Client: What is the starting design, and how does it sit on its target?

The target, the molybdopterin synthase sulfur carrier subunit from Bacteroidota: MEINLLAFGQITEITGKSAWKMVEIKDSNELIKNLEEQFPALVKMKYSIAVNKKVIQENTIINERDTIALLPPFSGG

The starting antibody Fv: VH: EVQLQQSGPELVKPGASVKMSCKASGYYFTSRFMHWVKQKPGQGLEWIGYIDPKSGETKYNEKFKGKATLTSDKSSSTAYMELSSLTSEDSAVYYCARLVRDGYWGQGTLVTVSA VL: DIVMTQSPATLSVTPGDRVSLSCRASQSIREMLHWYRQKSHESPRLLIKYADTLESGIPSRFSGSGSGSDFTLSINSVEPEDVGVYYCQNLYYVLLTFGSGTKLEIK

Here is the predicted structure of the unmutated complex.
Amino acid sequence: MEINLLAFGQITEITGKSAWKMVEIKDSNELIKNLEEQFPALVKMKYSIAVNKKVIQENTIINERDTIALLPPFSGG
Amino acid sequence: EVQLQQSGPELVKPGASVKMSCKASGYYFTSRFMHWVKQKPGQGLEWIGYIDPKSGETKYNEKFKGKATLTSDKSSSTAYMELSSLTSEDSAVYYCARLVRDGYWGQGTLVTVSA
Amino acid sequence: DIVMTQSPATLSVTPGDRVSLSCRASQSIREMLHWYRQKSHESPRLLIKYADTLESGIPSRFSGSGSGSDFTLSINSVEPEDVGVYYCQNLYYVLLTFGSGTKLEIK
Repeated sequence: MEINLLAFGQITEITGKSAWKMVEIKDSNELIKNLEEQFPALVKMKYSIAVNKKVIQENTIINERDTIALLPPFSGG
Repeated sequence: EVQLQQSGPELVKPGASVKMSCKASGYYFTSRFMHWVKQKPGQGLEWIGYIDPKSGETKYNEKFKGKATLTSDKSSSTAYMELSSLTSEDSAVYYCARLVRDGYWGQGTLVTVSA
Repeated sequence: DIVMTQSPATLSVTPGDRVSLSCRASQSIREMLHWYRQKSHESPRLLIKYADTLESGIPSRFSGSGSGSDFTLSINSVEPEDVGVYYCQNLYYVLLTFGSGTKLEIK
């Protein structure tokens, strides 16, 4: 099972890339844990996660070929 | 209680290989990366790399590419490191560790390379 | 690669002294730094997380400060059990690096 990752704004400084793939991730809780293990600086950063362009508020199932966006805090209203 | 139990000391000859283990308990093995660290006698800590037990993905310090190979077995909650083509420079204590959010270390495996 | 420089290499003190150990990163790592103490023949023990957060079970005489590239571990009143080597660890990038260590000893 493979999914697509996109990083935006200051998050790309931490990841060193704006797009990549991940495997074996079943839900957003696993995604966050894996990302923070891979990119430790995310532990202390505020960011939002969108699954297929929808920002999530709770643990969300992730399916094959889903697109995941890592979004910095929105500064406008 | 998180525990990392490493395999016992190894006395090996130059040119040989050695494979050591790190058995994890007290947490879900696949939820965290396992890191490995080298410490030569009387010297500092040197990061070797990590393995993601879920995917099998590894990352190595460039210095250790070709020297160290990291693997894991989900069913036994055990991470492994194999060191190849041993020389006296490989004589050290090797730690497995859970890092980043916390700092849980195994007790270390002493490897002594002696002719 | 980020180089972590610790100073001094050795610090000899008297019990009760207030001491400070320095760790400098070659470029900014924000607050992504841990401090460890390693006693003789033991594994490293985590003392301070993310520059300034005391790990559970660590005495309150230990504290950490700094951000960016300059970090300090302080021991308010050194006790004999504090003998050991202190390491800082960079966690900002995928490649985790350790400082060279500061050996703390009692005169």

Consultant: All structures and binding effects here are computational judgments of a predicted interface, not measurements. Numbering runs sequentially along each chain.

The heavy chain faces an acidic, largely helical stretch of the target. Heavy-chain K54, R101 and R32 form salt bridges with target E30, E36 and E37, respectively. Heavy-chain F33 rests on target N34, E37 and Q38 and hydrogen-bonds to E37 through the backbone, while heavy-chain D52 hydrogen-bonds to N34. Further along, heavy-chain V100 and light-chain M32, Y50 and Y92 cover target P40, A41, V43 and K44.

Client: What happens with heavy-chain F33D plus light-chain Y50V and L91Y?

Consultant: The candidate scores far below the start, which remains the working design. It cannot be placed reliably, so its contacts are unknown. Aspartate would put a negative charge beside target E37, and valine would shorten the reach toward V43 and K44, but either explanation is an inference.

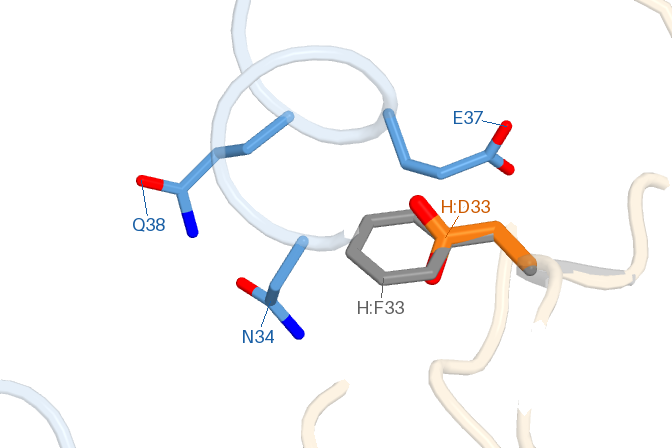
Heavy-chain F33D, laid onto the earlier pose near target N34, E37 and Q38, with the old side chain gray, the new one orange and target residues blue. The close-ups each come from a single predicted structure, whose polar contacts are dashed; some don't hold up in repeat predictions, and the text doesn't count them.

Client: And heavy-chain D52I with light-chain Y50A?

Consultant: That is a large predicted loss, with no dependable placement. Isoleucine cannot make aspartate's side-chain hydrogen bond to target N34, and alanine lacks the ring that covers V43 and K44. Either could be responsible.

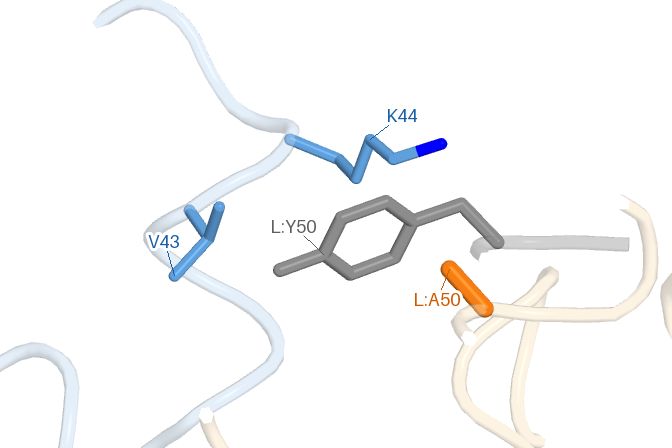
Light-chain Y50A beside target V43 and K44.

Client: What about heavy-chain K54Y with light-chain M32I?

Consultant: The modelled interface deteriorates. The tyrosine stays against target E24 and hydrogen-bonds to its backbone, but the salt bridge to E30 goes. The isoleucine keeps target A41 and K44 and loses P40, which light-chain L91 now meets. A charge and a long, flexible side chain may suit these sites better.

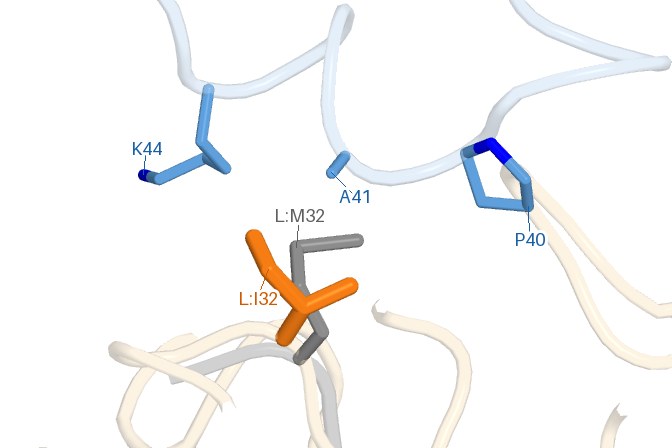
Light-chain M32I with target P40, A41 and K44.

Client: Suppose the heavy chain takes S31Y, R32S and R101M.

Consultant: It is expected to be a weaker binder. The tyrosine adds a backbone hydrogen bond with target K33, the serine hydrogen-bonds to E37, and the methionine lies against E36, E37 and V43. However, the arginine salt bridges to E36 and E37 disappear, and neutral contacts probably compensate poorly on so acidic a surface.

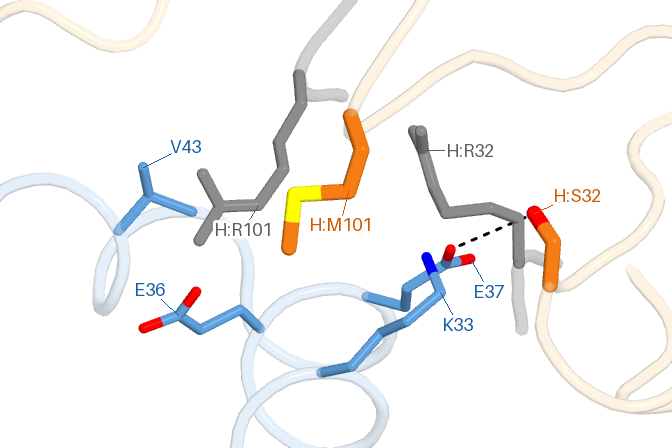
Heavy-chain R101M and R32S with target K33, E36, E37 and V43.

Client: How does heavy-chain F33G fare with light-chain M32W?

Consultant: It scores far below the working design, and its position on the target is uncertain. Glycine removes the ring over target N34, E37 and Q38, while tryptophan may be too bulky where methionine fits against P40, A41 and K44.

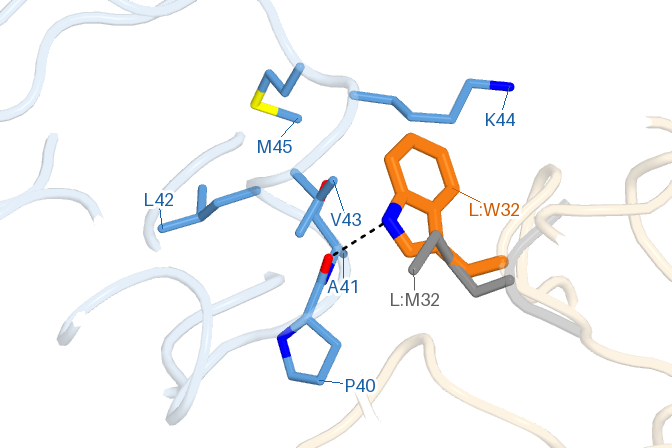
Light-chain M32W beside target residues P40 through M45.

Client: Take heavy-chain L99M with light-chain E31S and Y50Q.

Consultant: The result is a predicted loss. The methionine only grazes target E37, as leucine does. The serine gives up glutamate's contact with target K44, and the glutamine keeps K44 but loses V43. Thinner coverage of that patch is a plausible cause.

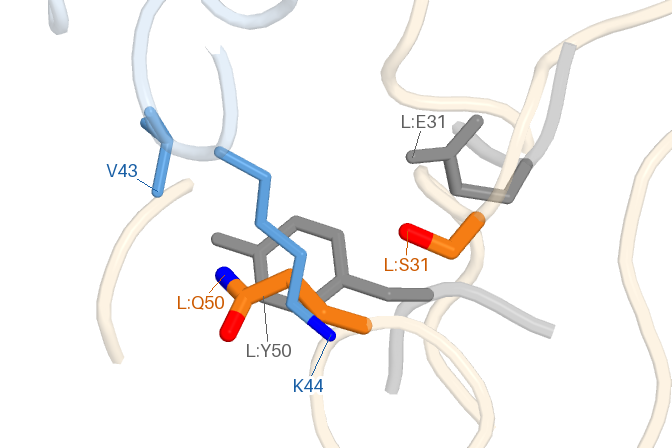
Light-chain Y50Q and E31S with target V43 and K44.

Client: What do light-chain T53E, L91M and L96Y do?

Consultant: The modelled interface improves, and this becomes the working design. The threonine has no lasting target contact, whereas glutamate forms a salt bridge with target K44. Methionine and tyrosine settle against target P40, which the leucines only brush, and heavy-chain V100 gains contact with E37. Charge pairing and a snugger fit around the nonpolar proline may both contribute.

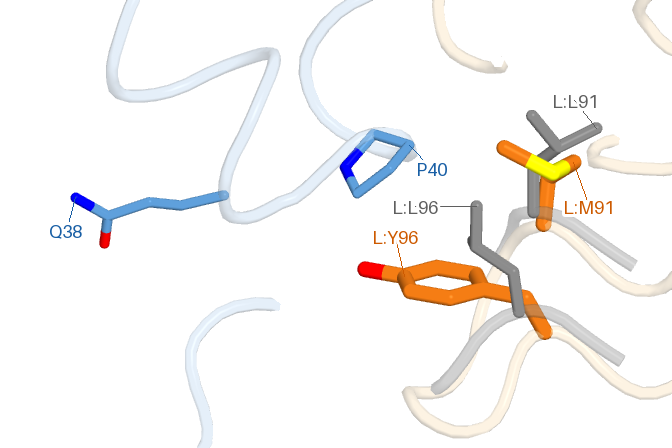
Light-chain L91M and L96Y with target Q38 and P40.

Client: On that background, what about heavy-chain Y28T and light-chain Y93I?

Consultant: This is a predicted gain, so both carry forward. The light-chain isoleucine meets target I14, a hydrophobic pairing the tyrosine does not make. Heavy-chain position 28 has no stable target contact with either residue, though an indirect effect remains possible.

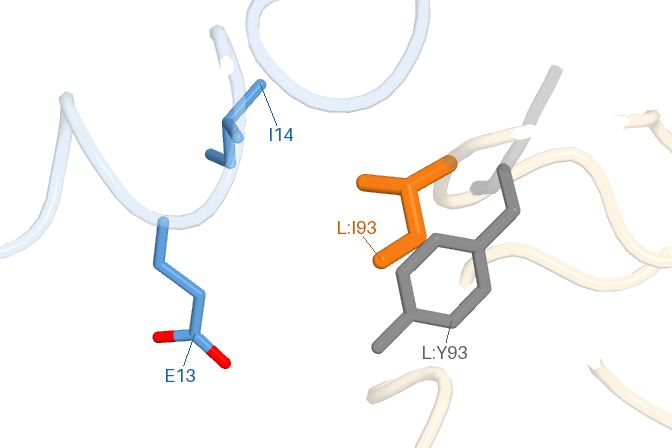
Light-chain Y93I near target E13 and I14.

Client: And heavy-chain F33Y and V100A with light-chain R30K?

Consultant: It scores about level with the working design, which stays. The tyrosine keeps target E37 and Q38 but loses N34, the alanine keeps P40 but loses E37, and the lysine gives up arginine's salt bridge to E13, merely skimming Q10. Heavy-chain D52 and R101 also lose their bonds to target N34 and E36. The contacts do not explain why so little changes overall.

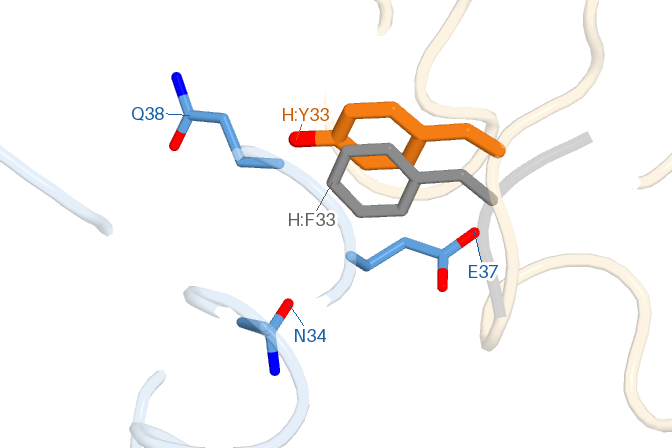
Heavy-chain F33Y with target N34, E37 and Q38.

Client: What comes of heavy-chain F33L with light-chain Y96R?

Consultant: The modelled interface deteriorates sharply. Leucine holds target E37 but loses N34 and Q38. Arginine, like the tyrosine, touches target P40 and hydrogen-bonds to the backbone of Q38. Elsewhere, heavy-chain D52, V100 and R101 lose their links to target N34, E37 and E36. Those links also vanish in the previous candidate, so the missing rings, or a charge beside the proline, are likelier causes.

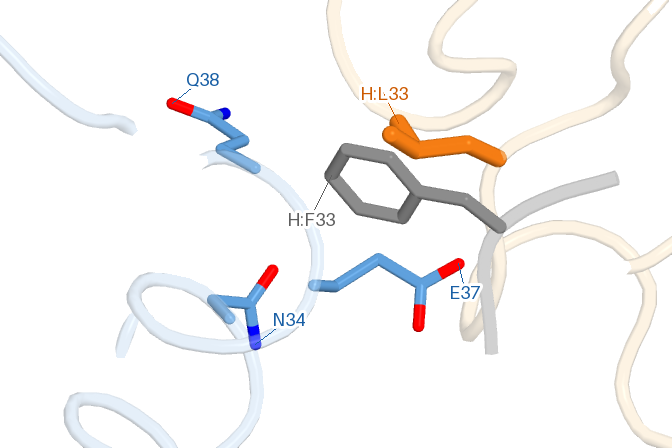
Heavy-chain F33L with target N34, E37 and Q38.

Client: How about heavy-chain R101I and light-chain Y92N?

Consultant: Expect a much weaker binder. Isoleucine touches target E37 in place of arginine's salt bridge to E36 and contact with V43. Asparagine loses the tyrosine's hold on target I14 and A41, presumably being too small and polar for them. Heavy-chain D52 also lets go of target N34, and light-chain M32 and M91 of K44 and P40, suggesting wider loosening.

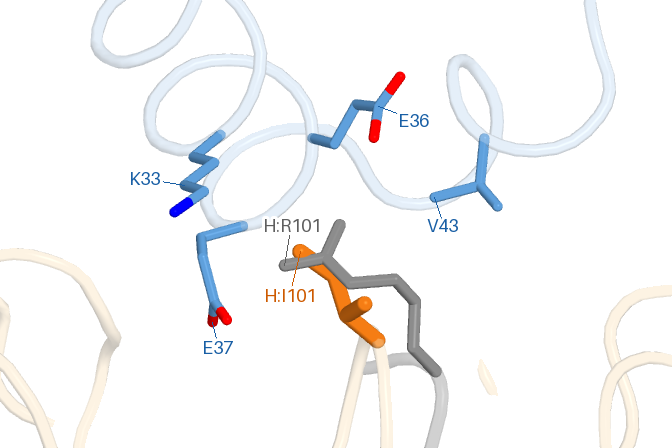
Heavy-chain R101I with target K33, E36, E37 and V43.

Client: What is the effect of heavy-chain D52N with light-chain L95P?

Consultant: It scores above the working design and replaces it, though the contacts do not show why. Asparagine only brushes target N34, losing the hydrogen bond; light-chain position 95 has no steady contact either way; and light-chain I93 eases off target I14. Removing a negative charge near an acidic surface could help, as could stiffening a loop with proline.

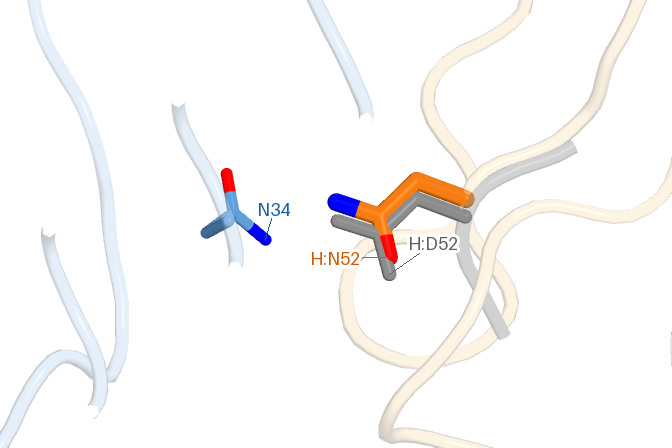
Heavy-chain D52N beside target N34.

Client: And heavy-chain S55T with light-chain I93R?

Consultant: The prediction is essentially unchanged, so neither is kept. Threonine's extra methyl group gives firmer contact with target V23, and arginine hydrogen-bonds to the backbone of E13, but light-chain Y92 loses target I14. These shifts may cancel out.

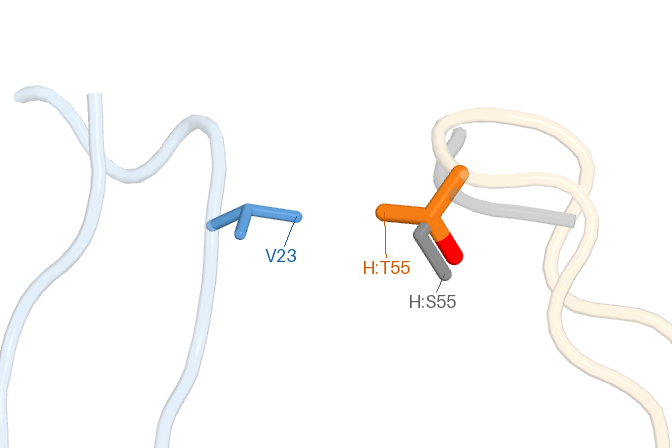
Heavy-chain S55T beside target V23.

Client: What about heavy-chain Y50W with light-chain Y50E and Y96S?

Consultant: The candidate scores below the working design. Tryptophan makes fuller contact with target Q38, but serine abandons P40. Glutamate loses target V43 and touches K44 without forming a salt bridge. The lost aromatic cover probably outweighs the addition.

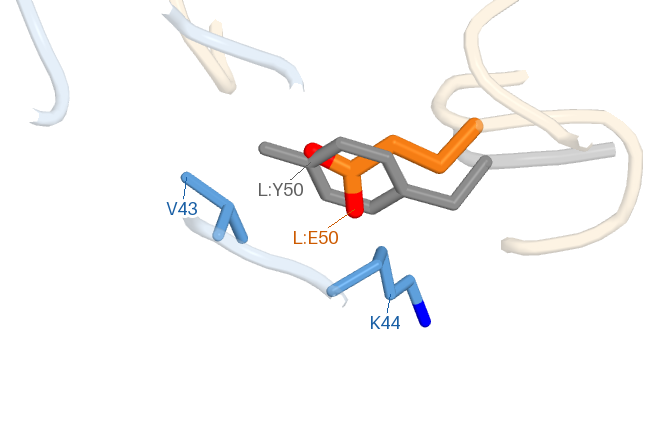
Light-chain Y50E with target V43 and K44.

Client: How do light-chain R30W and Y50F compare?

Consultant: They bring a predicted loss, which the contacts hardly explain. Phenylalanine keeps target V43 and K44, and tryptophan loses only arginine's glancing contact with K44 and M45. The tyrosine's hydroxyl or the arginine's charge may matter.

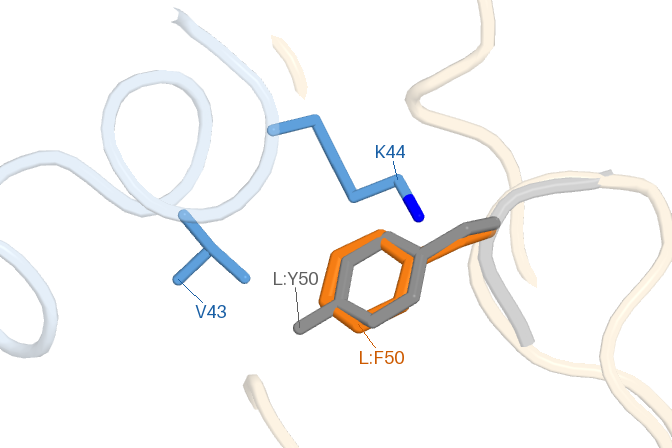
Light-chain Y50F with target V43 and K44.

Client: And heavy-chain V100Y with light-chain I93V?

Consultant: The predicted loss is large. Tyrosine reaches target E36, E37 and V43 but leaves P40, and heavy-chain K54 loses contact with target E24. The light-chain valine meets target I14 more closely than isoleucine does. I infer that the ring is too big for the space beside P40.

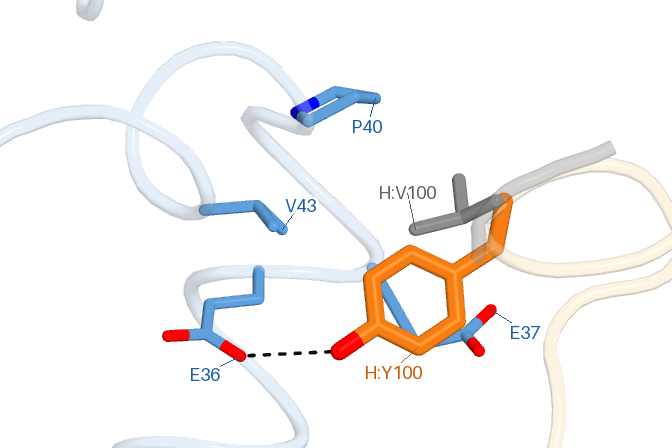
Heavy-chain V100Y with target E36, E37, P40 and V43.

Client: Which design comes out best overall?

Consultant: The one carrying heavy-chain Y28T and D52N with light-chain T53E, L91M, Y93I, L95P and L96Y. It scores far above the start, with a confidently predicted interface.

Its sequence: VH: EVQLQQSGPELVKPGASVKMSCKASGYTFTSRFMHWVKQKPGQGLEWIGYINPKSGETKYNEKFKGKATLTSDKSSSTAYMELSSLTSEDSAVYYCARLVRDGYWGQGTLVTVSA VL: DIVMTQSPATLSVTPGDRVSLSCRASQSIREMLHWYRQKSHESPRLLIKYADELESGIPSRFSGSGSGSDFTLSINSVEPEDVGVYYCQNMYIVPYTFGSGTKLEIK

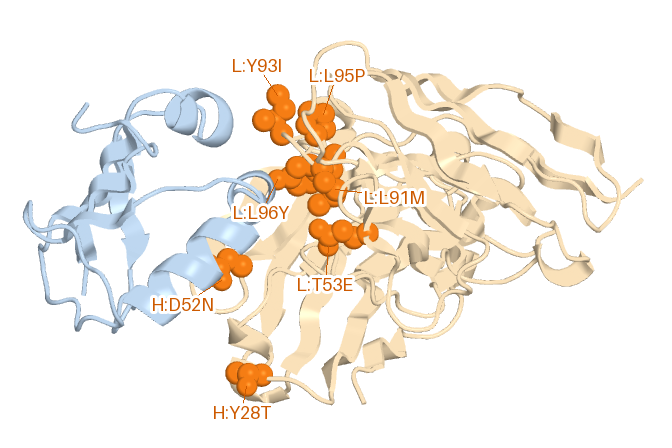
The final complex, with the target pale blue, the binder pale orange and side chains that differ from the start as orange spheres.

Client: So what does this target want from a binder?

Consultant: The predictions favor complementary charges around a closely fitted nonpolar center, although every candidate combines mutations, so individual roles are inferred. Target E30, E36 and E37 suit the positive charges of heavy-chain K54, R101 and R32, while target K44 suits light-chain E53 and E31.

Target P40 is best surrounded by a small heavy-chain residue such as V100, flexible light-chain M32 and M91, and aromatic light-chain Y96. Rings are also favored at heavy-chain 33 over target E37 and Q38, at light-chain Y92 over I14 and A41, and at light-chain 50 over V43 and K44, where tyrosine fares best.

The predictions argue against stripping away those rings, neutralizing those heavy-chain charges, or adding bulk at heavy-chain 100 or light-chain 32. Extra contacts at the rim do not reliably bring a predicted gain.